# Fitting a helical minibinder to ClpS

The binding site on ClpS, the ATP-dependent Clp protease adapter protein from an unclassified Candidatus Pelagibacter, mixes greasy and polar chemistry. Methionine and isoleucine side chains lie close to acidic groups and an exposed loop, so a binder has to cover nonpolar surface without stranding polar atoms that would otherwise bond to water. All structures here are models, and all effects on binding are computed estimates that no experiment has checked.

Target sequence: MNNLLKLPKNIRKKKINAPKKIALYLLNDDFTSMDFVVKILIMYFNKHNHEAEKLMIKVHTYGKALCGIYSLDIGITKRNAVNKYSRDNSYPLKCISKKI

Starting minibinder, 77 residues: MSEEEKLELARRYVRRKVRKAGRGDRARVKRPVRRFIRYLFRSYANVNGLSEDELERLVRRIARRLLREAYEELEEE

Predicted complex (target, then binder):
């Protein structure tokens, strides 16, 4: 379907924005098990075991670690899924997002 | 990961915990500190055949040293 059929009906300027990206981080806490953090990194962020362990250690040593960069829609969905899964397993682990 | 690398990671973690907790809440940092050190030294204990009691004594000795260092550093600031 060509775009010419859409122009005459509702004349509003559409914003053309560069695709937004967001960065997802895991925050350290004193209650989430280290094995659970590794599991999250493997299951949700596609890390291999060795890399997941290194990132888990970085979460502890720096207080947070970058886990991945995603498009806005994918990143928000992934953030929410990680947080829901953590709560479903009774852990306070928090995934946050920051716009890039 | 070498023993020296494990100690440096532990030191970095302990410094962060101590700075965040401050002077008034020393008891709250001991357990998470020991938990992290125990994780880092689990493979060392397996390779060297340490019992659970021997590992725990090692963990507590490292924790005490690193906590002392971190609190002394905090007091100097």
């Amino acid at each position: 379907m060509n775009n010419l059929l859409k122009l005459p009906k509702n004349i509003r300027k559409k914003k053309i924005n560069a695709p937004k990206k967001i960065a997802l981080y895991l925050l350290n806490d004193d209650f989430t098990s280290m094995d659970f953090v590794v599991k999250i990194l493997i299951m949700y962020f596609n890390k291999h075991n060795h890399e997941a362990e290194k990132l888990m250690i970085k979460v502890h040593t720096y207080g947070k670690a970058l886990c991945g960069i995603y498009s806005l829609d994918i990143g928000i969905t992934k953030r929410n899924a990680v947080n829901k899964y953590s709560r479903d397993n009774s852990y306070p682990l928090k995934c946050i997002s920051k716009k890039i | 990961m070498s023993e020296e690398e494990k100690l440096e990671l532990a030191r970095r973690y302990v410094r962060r915990k101590v700075r965040k907790a401050g002077r008034g809440d020393r008891a709250r940092v001991k357990r998470p500190v020991r938990r992290f050190i125990r994780y880092l030294f689990r493979s060392y204990a397996n390779v060297n055949g340490l019992s659970e009691d021997e590992l725990e004594r090692l963990v507590r000795r490292i924790a005490r040293r690193l906590l002392r260092e971190a609190y002394e550093e905090l007091e100097e600031e």

The binder's first helix lies against the target's Ile57, His60, Thr61 and Tyr62, and its second against Met34, Met56 and Ile57. Both reach the target loop around Asp30. Each mutant is made from, and compared with, the best design so far, called the incumbent. Edited residues always belong to the binder.

## The loop around Asp30

The first mutant has methionine in place of Arg35, which hydrogen-bonds to the target backbone at Asp30 and Thr32 and rests on Met34. The edit is predicted to be harmful. Methionine keeps the Met34 contact but cannot donate those bonds, a likely cause of the decline. The binder's Arg16 also loses its bond to the backbone of the target's His60.

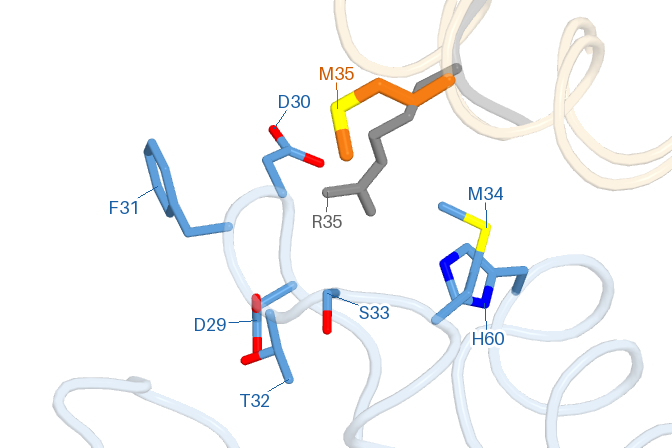
Methionine in place of Arg35 near the target's Asp30, Thr32 and Met34, with the old side chain gray, the new one orange and target residues blue. Throughout, dashed lines are the polar contacts of just the one model drawn; the text goes by what most predictions agree on, which may be fewer bonds.

Next comes leucine in place of Lys17, which forms a salt bridge with the target's Asp30. The modelled interaction gets stronger, and this mutant becomes the incumbent. Leucine only grazes Asp30, but the binder's Tyr13 now hydrogen-bonds to that carboxylate, while its Leu9 gains contact with the target's Thr61 and its Pro32 eases away from Asp30. Exposed salt bridges are often worth little, and removing this one may free Asp30 for a better partner.

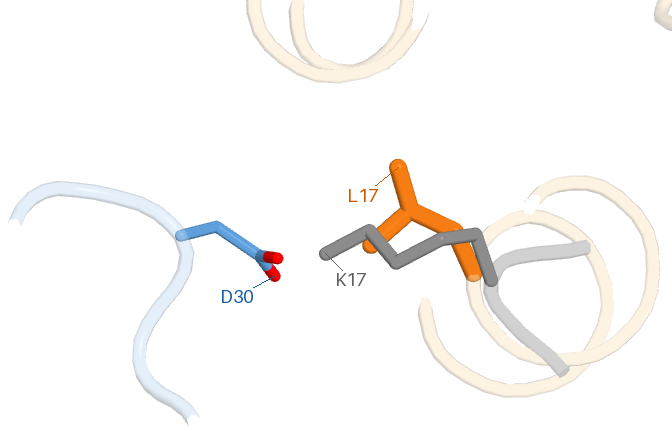
Leucine in place of Lys17, beside the target's Asp30.

Another mutant carries isoleucine in place of Arg35, which now bonds to the backbone of the target's Phe31 and still touches Met34. It underperforms badly in silico, and no reliable bound arrangement emerges. Like methionine, isoleucine has no side-chain donor for the loop, and its branched shape may fit less well.

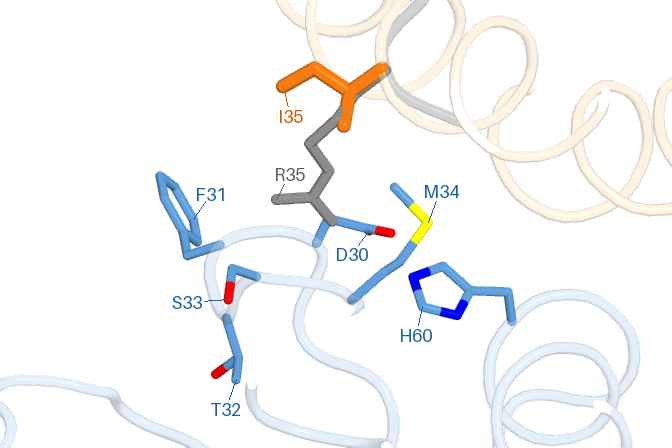
Isoleucine in place of Arg35, overlaid on the incumbent's pose near the target's Phe31 and Met34.

Two edits then arrive together: leucine in place of Pro32, which brushes the target's Asp30, and lysine in place of Ser43, which has no stable target contact. The pair is predicted to be helpful, and both are carried forward. Leu32 settles against Asp30, Lys43 finds no steady partner, and the binder's Arg16 gives up its bond to the target's His60 backbone. Better packing or a more regular helix could explain the gain, but neither edit is tested alone.

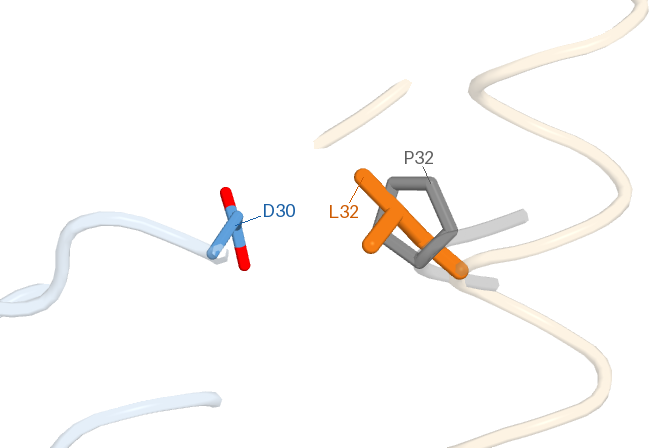
Leucine in place of Pro32, next to the target's Asp30.

## The first helix and its neighbors

One mutant combines lysine in place of Arg12 with arginine in place of Tyr13. Arg12 lies against the target's Thr61 and Tyr62 and hydrogen-bonds to the latter; Tyr13 bonds to Asp30 and leans on His60. The modelled interaction gets much weaker. Lys12 keeps the hydrogen bond and the Thr61 contact but loses the packing on Tyr62, while Arg13 touches His60 and forms a salt bridge with Asp30. The new charge pair evidently does not make up for what is lost, though either edit could be responsible.

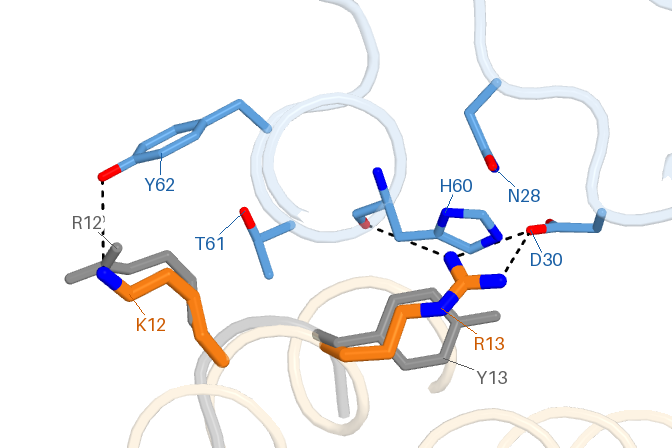
Lysine in place of Arg12 and arginine in place of Tyr13, near the target's Asp30, His60, Thr61 and Tyr62.

Alanine in place of Lys6 alters a residue with no lasting contact to the target. This is predicted to be very harmful. Alanine makes no steady contact either, and the binder's Tyr44 gains one with the target's Ile57. The contacts do not explain the result.

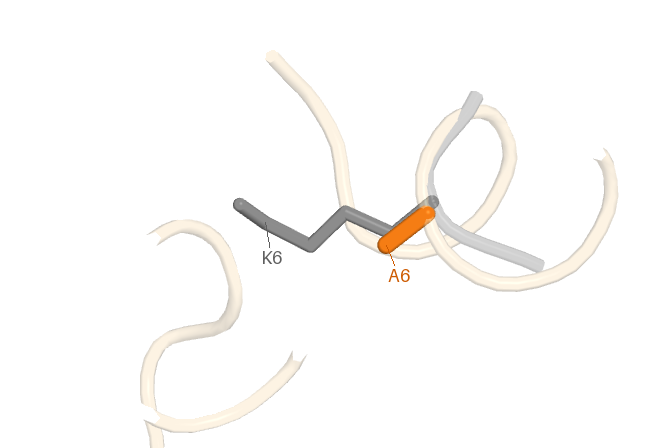
Alanine in place of Lys6, with no target residue close enough to draw.

The next mutant has methionine in place of Leu9, which sits on the target's Ile57, and asparagine in place of Arg35, which here rests on Met34. It underperforms in silico. Met9 reaches both Ile57 and Thr61, whereas the short Asn35 scarcely reaches Met34. Losing arginine's reach would fit the other results at position 35, but the two effects cannot be separated.

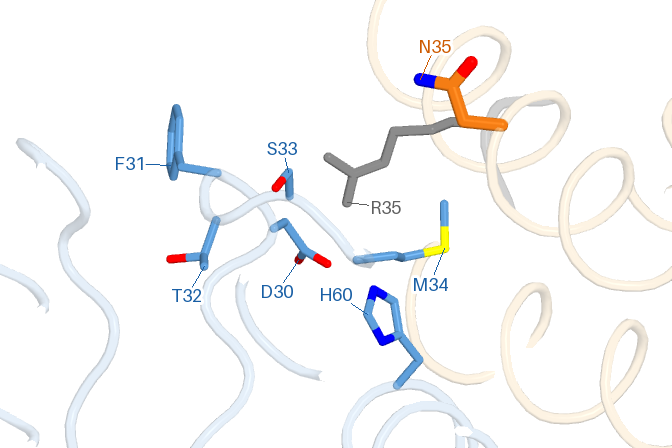
Asparagine in place of Arg35, near the target's Asp30, Thr32 and Met34.

Phenylalanine in place of Tyr13 removes the hydroxyl that bonds to the target's Asp30, leaving the ring that meets His60. The modelled interaction weakens sharply. The ring stays on His60, and the binder's Arg28 replaces its Lys20 as the salt-bridge partner of Asp30. Since only an oxygen atom has been removed, the hydroxyl's bond probably matters a great deal.

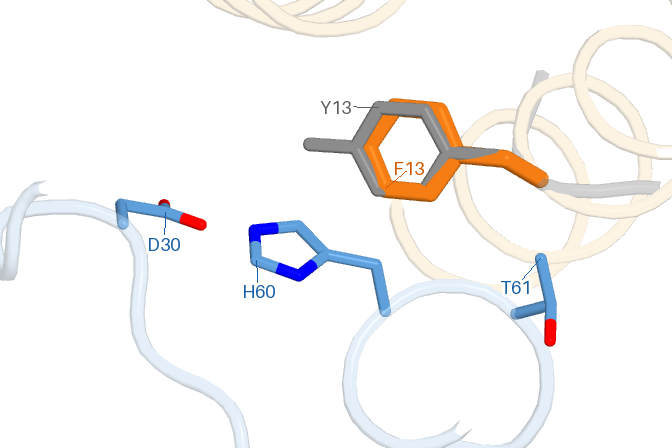
Phenylalanine in place of Tyr13, near the target's Asp30 and His60.

Histidine in place of Leu17 changes a side chain that lightly touches the target's Asp30. The edit is predicted to be highly harmful, and the model cannot place the binder with confidence. Both histidine and the original lysine trail leucine, suggesting that a polar group here may interfere with the arrangement around Asp30.

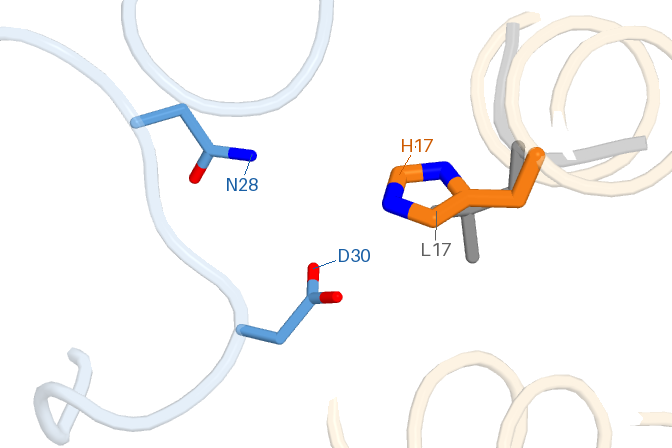
Histidine in place of Leu17, near the target's Asn28 and Asp30.

## Around Ile57 and His60

On the second helix, a mutant has tyrosine in place of Leu40, which nestles against the target's Ile57. It underperforms by a wide margin in silico, with no dependable pose. The larger, rigid ring may not fit where two aliphatic side chains meet.

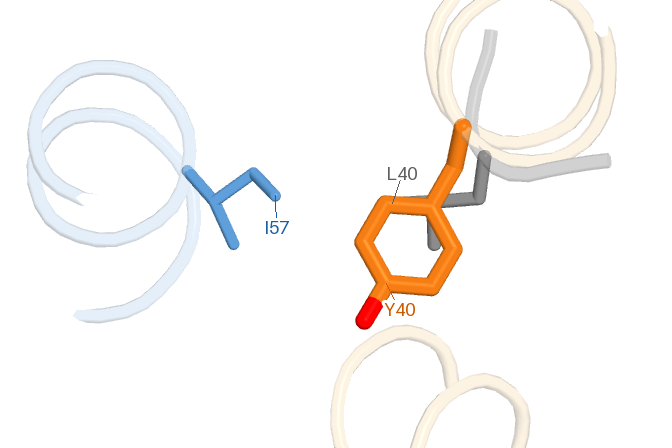
Tyrosine in place of Leu40, beside the target's Ile57.

Threonine in place of Tyr13 offers a different hydroxyl at the position that spans the target's Asp30 and His60. The modelled interaction gets far weaker, and the binder's placement becomes uncertain. Threonine is presumably too short to deliver its hydroxyl to Asp30, and it has no ring to lay on His60.

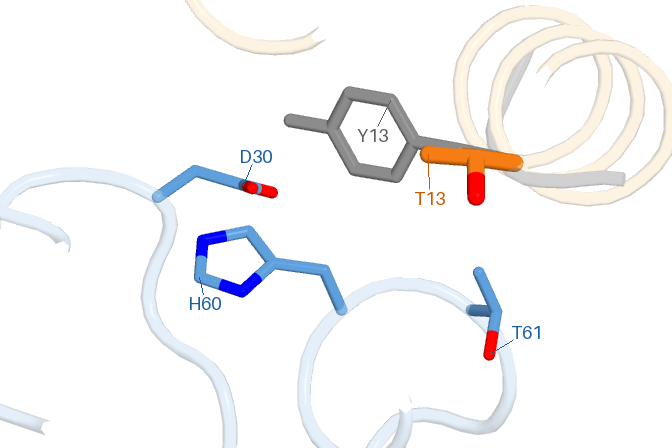
Threonine in place of Tyr13, superimposed on the incumbent's pose near the target's Asp30 and His60.

Aspartate in place of Tyr13 is then paired with histidine in place of Leu17. Both old residues touch the target's Asp30, and Tyr13 also contacts His60. The combination is predicted to be severely harmful and yields no convincing complex. Aspartate might repel Asp30, but the histidine edit does comparable damage alone, so aspartate's share is unknown.

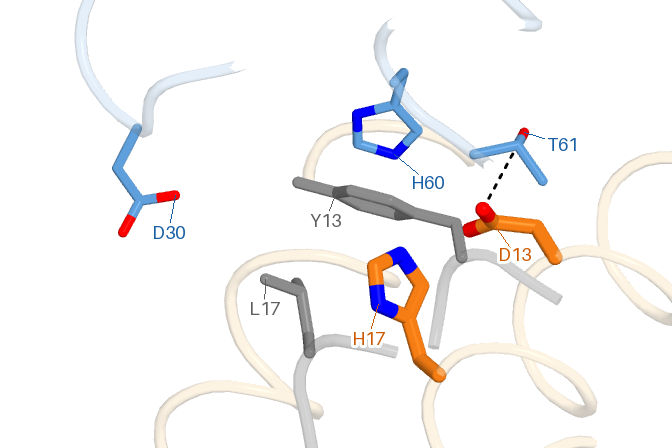
Aspartate in place of Tyr13 and histidine in place of Leu17, with the target's Asp30, His60 and Thr61.

## From Tyr62 across to Met34

Another double mutant has tyrosine in place of Arg16, which lies along the target's Tyr62 and Gly63, and arginine in place of Tyr39, which covers Met34 and Met56 and hydrogen-bonds to Glu53. It greatly underperforms in silico, leaving the binding mode unresolved. A stiff ring may suit position 16 poorly, or a charge may be unwelcome over the methionines; the pair cannot tell us which.

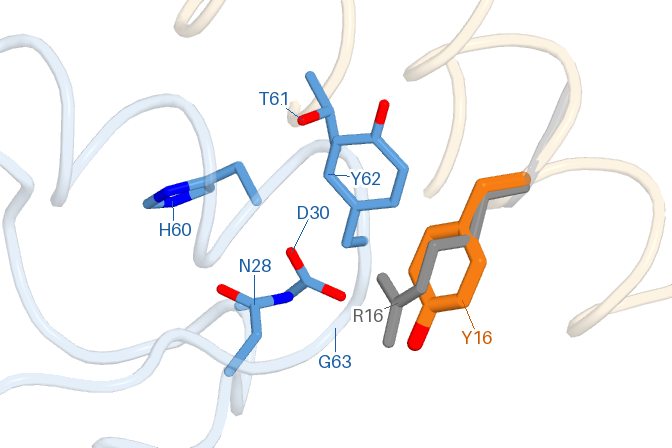
Tyrosine in place of Arg16, laid onto the incumbent's pose near the target's His60, Tyr62 and Gly63.

With tyrosine in place of Arg42, the edited residue is one that just skims the target's Asp35. The modelled interaction is much weaker. Tyrosine makes no persistent target contact. Losing a positive charge near an acid may contribute, although so faint a contact hardly accounts for the size of the drop.

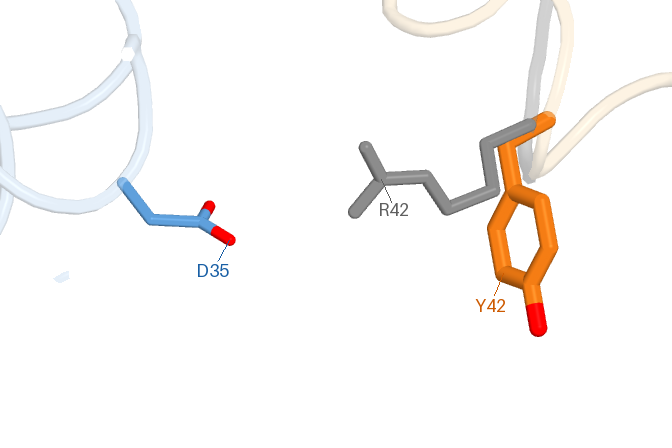
Tyrosine in place of Arg42, near the target's Asp35.

Glutamine in place of Arg16 shortens and neutralizes the side chain lying on the target's Tyr62 and Gly63. This is predicted to be strongly harmful. Glutamine leaves those residues and bonds to the His60 backbone. The binder's Arg12 loses its packing on the target's Thr61, and its Tyr13 and Lys20 lose their bonds to Asp30, although its Arg28 and Arg35 gain bonds to Asp30 and the Thr32 backbone respectively. Arginine's long reach may help keep the first helix seated.

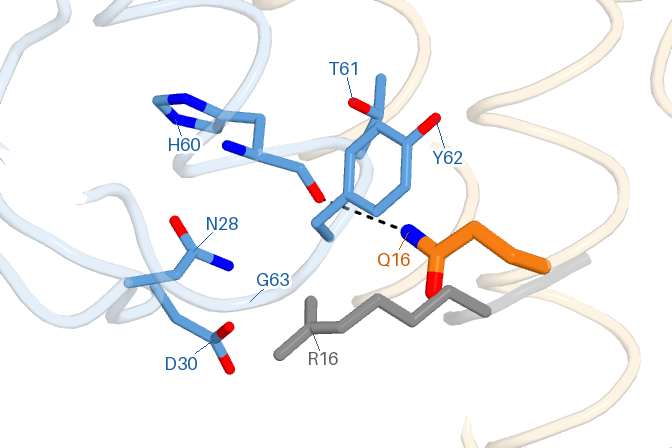
Glutamine in place of Arg16, near the target's His60, Tyr62 and Gly63.

A further mutant carries tryptophan in place of Tyr39, the ring that covers the target's Met34 and Met56 and bonds to Glu53. It outperforms the incumbent in silico and takes its place. Tryptophan spreads over Met34, Glu53, Met56 and Ile57 and hydrogen-bonds to Asp35, while the binder's Phe36 loses contact with the target's Thr61. The indole probably suits this mixed patch because it covers more nonpolar surface while still offering a donor to an acid.

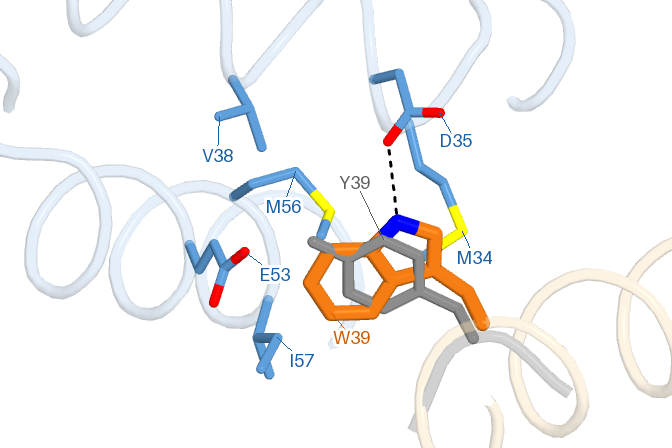
Tryptophan in place of Tyr39, among the target's Met34, Asp35, Glu53, Met56 and Ile57.

Tyrosine in place of Phe36 adds a hydroxyl to a ring that sits against the target's Met34 and His60. The modelled interaction gets considerably weaker. The ring keeps its contacts and the hydroxyl bonds to Thr61 and the Ile57 backbone, but the binder's Tyr13 loses its bond to the target's Asp30. The new bonds may not repay that loss and the cost of taking a hydroxyl out of water.

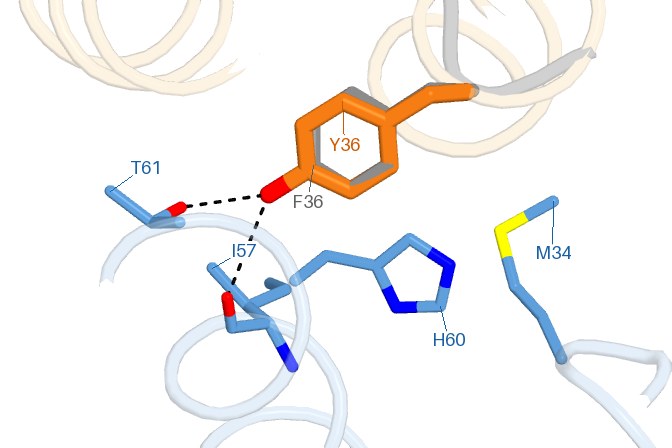
Tyrosine in place of Phe36, surrounded by the target's Met34, Ile57, His60 and Thr61.

## The assembled interface

The best design carries Leu17, Leu32, Trp39 and Lys43. It far outperforms the start in silico, and its interface is predicted with confidence. In this model Lys43 forms a salt bridge with the target's Glu53, and the binder's Arg28 rests on the target's Phe31.

Final sequence: MSEEEKLELARRYVRRLVRKAGRGDRARVKRLVRRFIRWLFRKYANVNGLSEDELERLVRRIARRLLREAYEELEEE

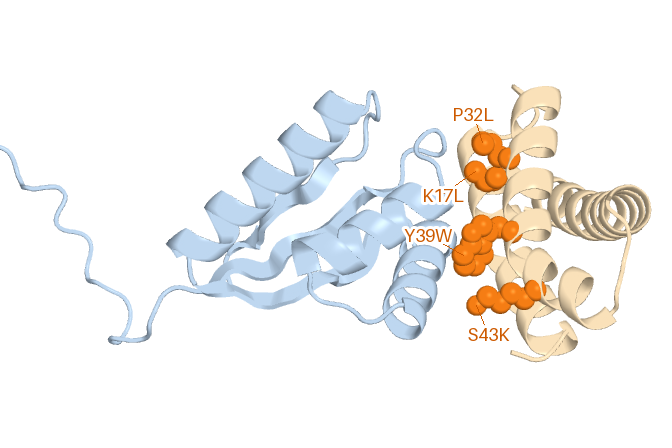
The final complex, with the target pale blue, the binder pale orange and side chains that differ from the start shown as orange spheres.

Over the target's Met34, Met56, Ile57 and His60, the predictions favor well-fitted hydrophobic residues: tryptophan at binder position 39, which also bonds to the target's Asp35, phenylalanine at 36 and leucine at 40. Tyrosine is disfavored at both 36 and 40.

At the target's Asp30, they favor a tyrosine at binder position 13, supplying both a hydroxyl for the acid and a ring for His60, with nonpolar leucine nearby at 17. Leu32 and Lys43 are supported only as a pair. The predictions also favor keeping the binder's arginines at 16, against the target's Tyr62, and at 35, against the loop backbone, along with its peripheral Lys6 and Arg42. They caution against adding a salt bridge or hydrogen bond at the expense of the link between the binder's Tyr13 and the target's Asp30.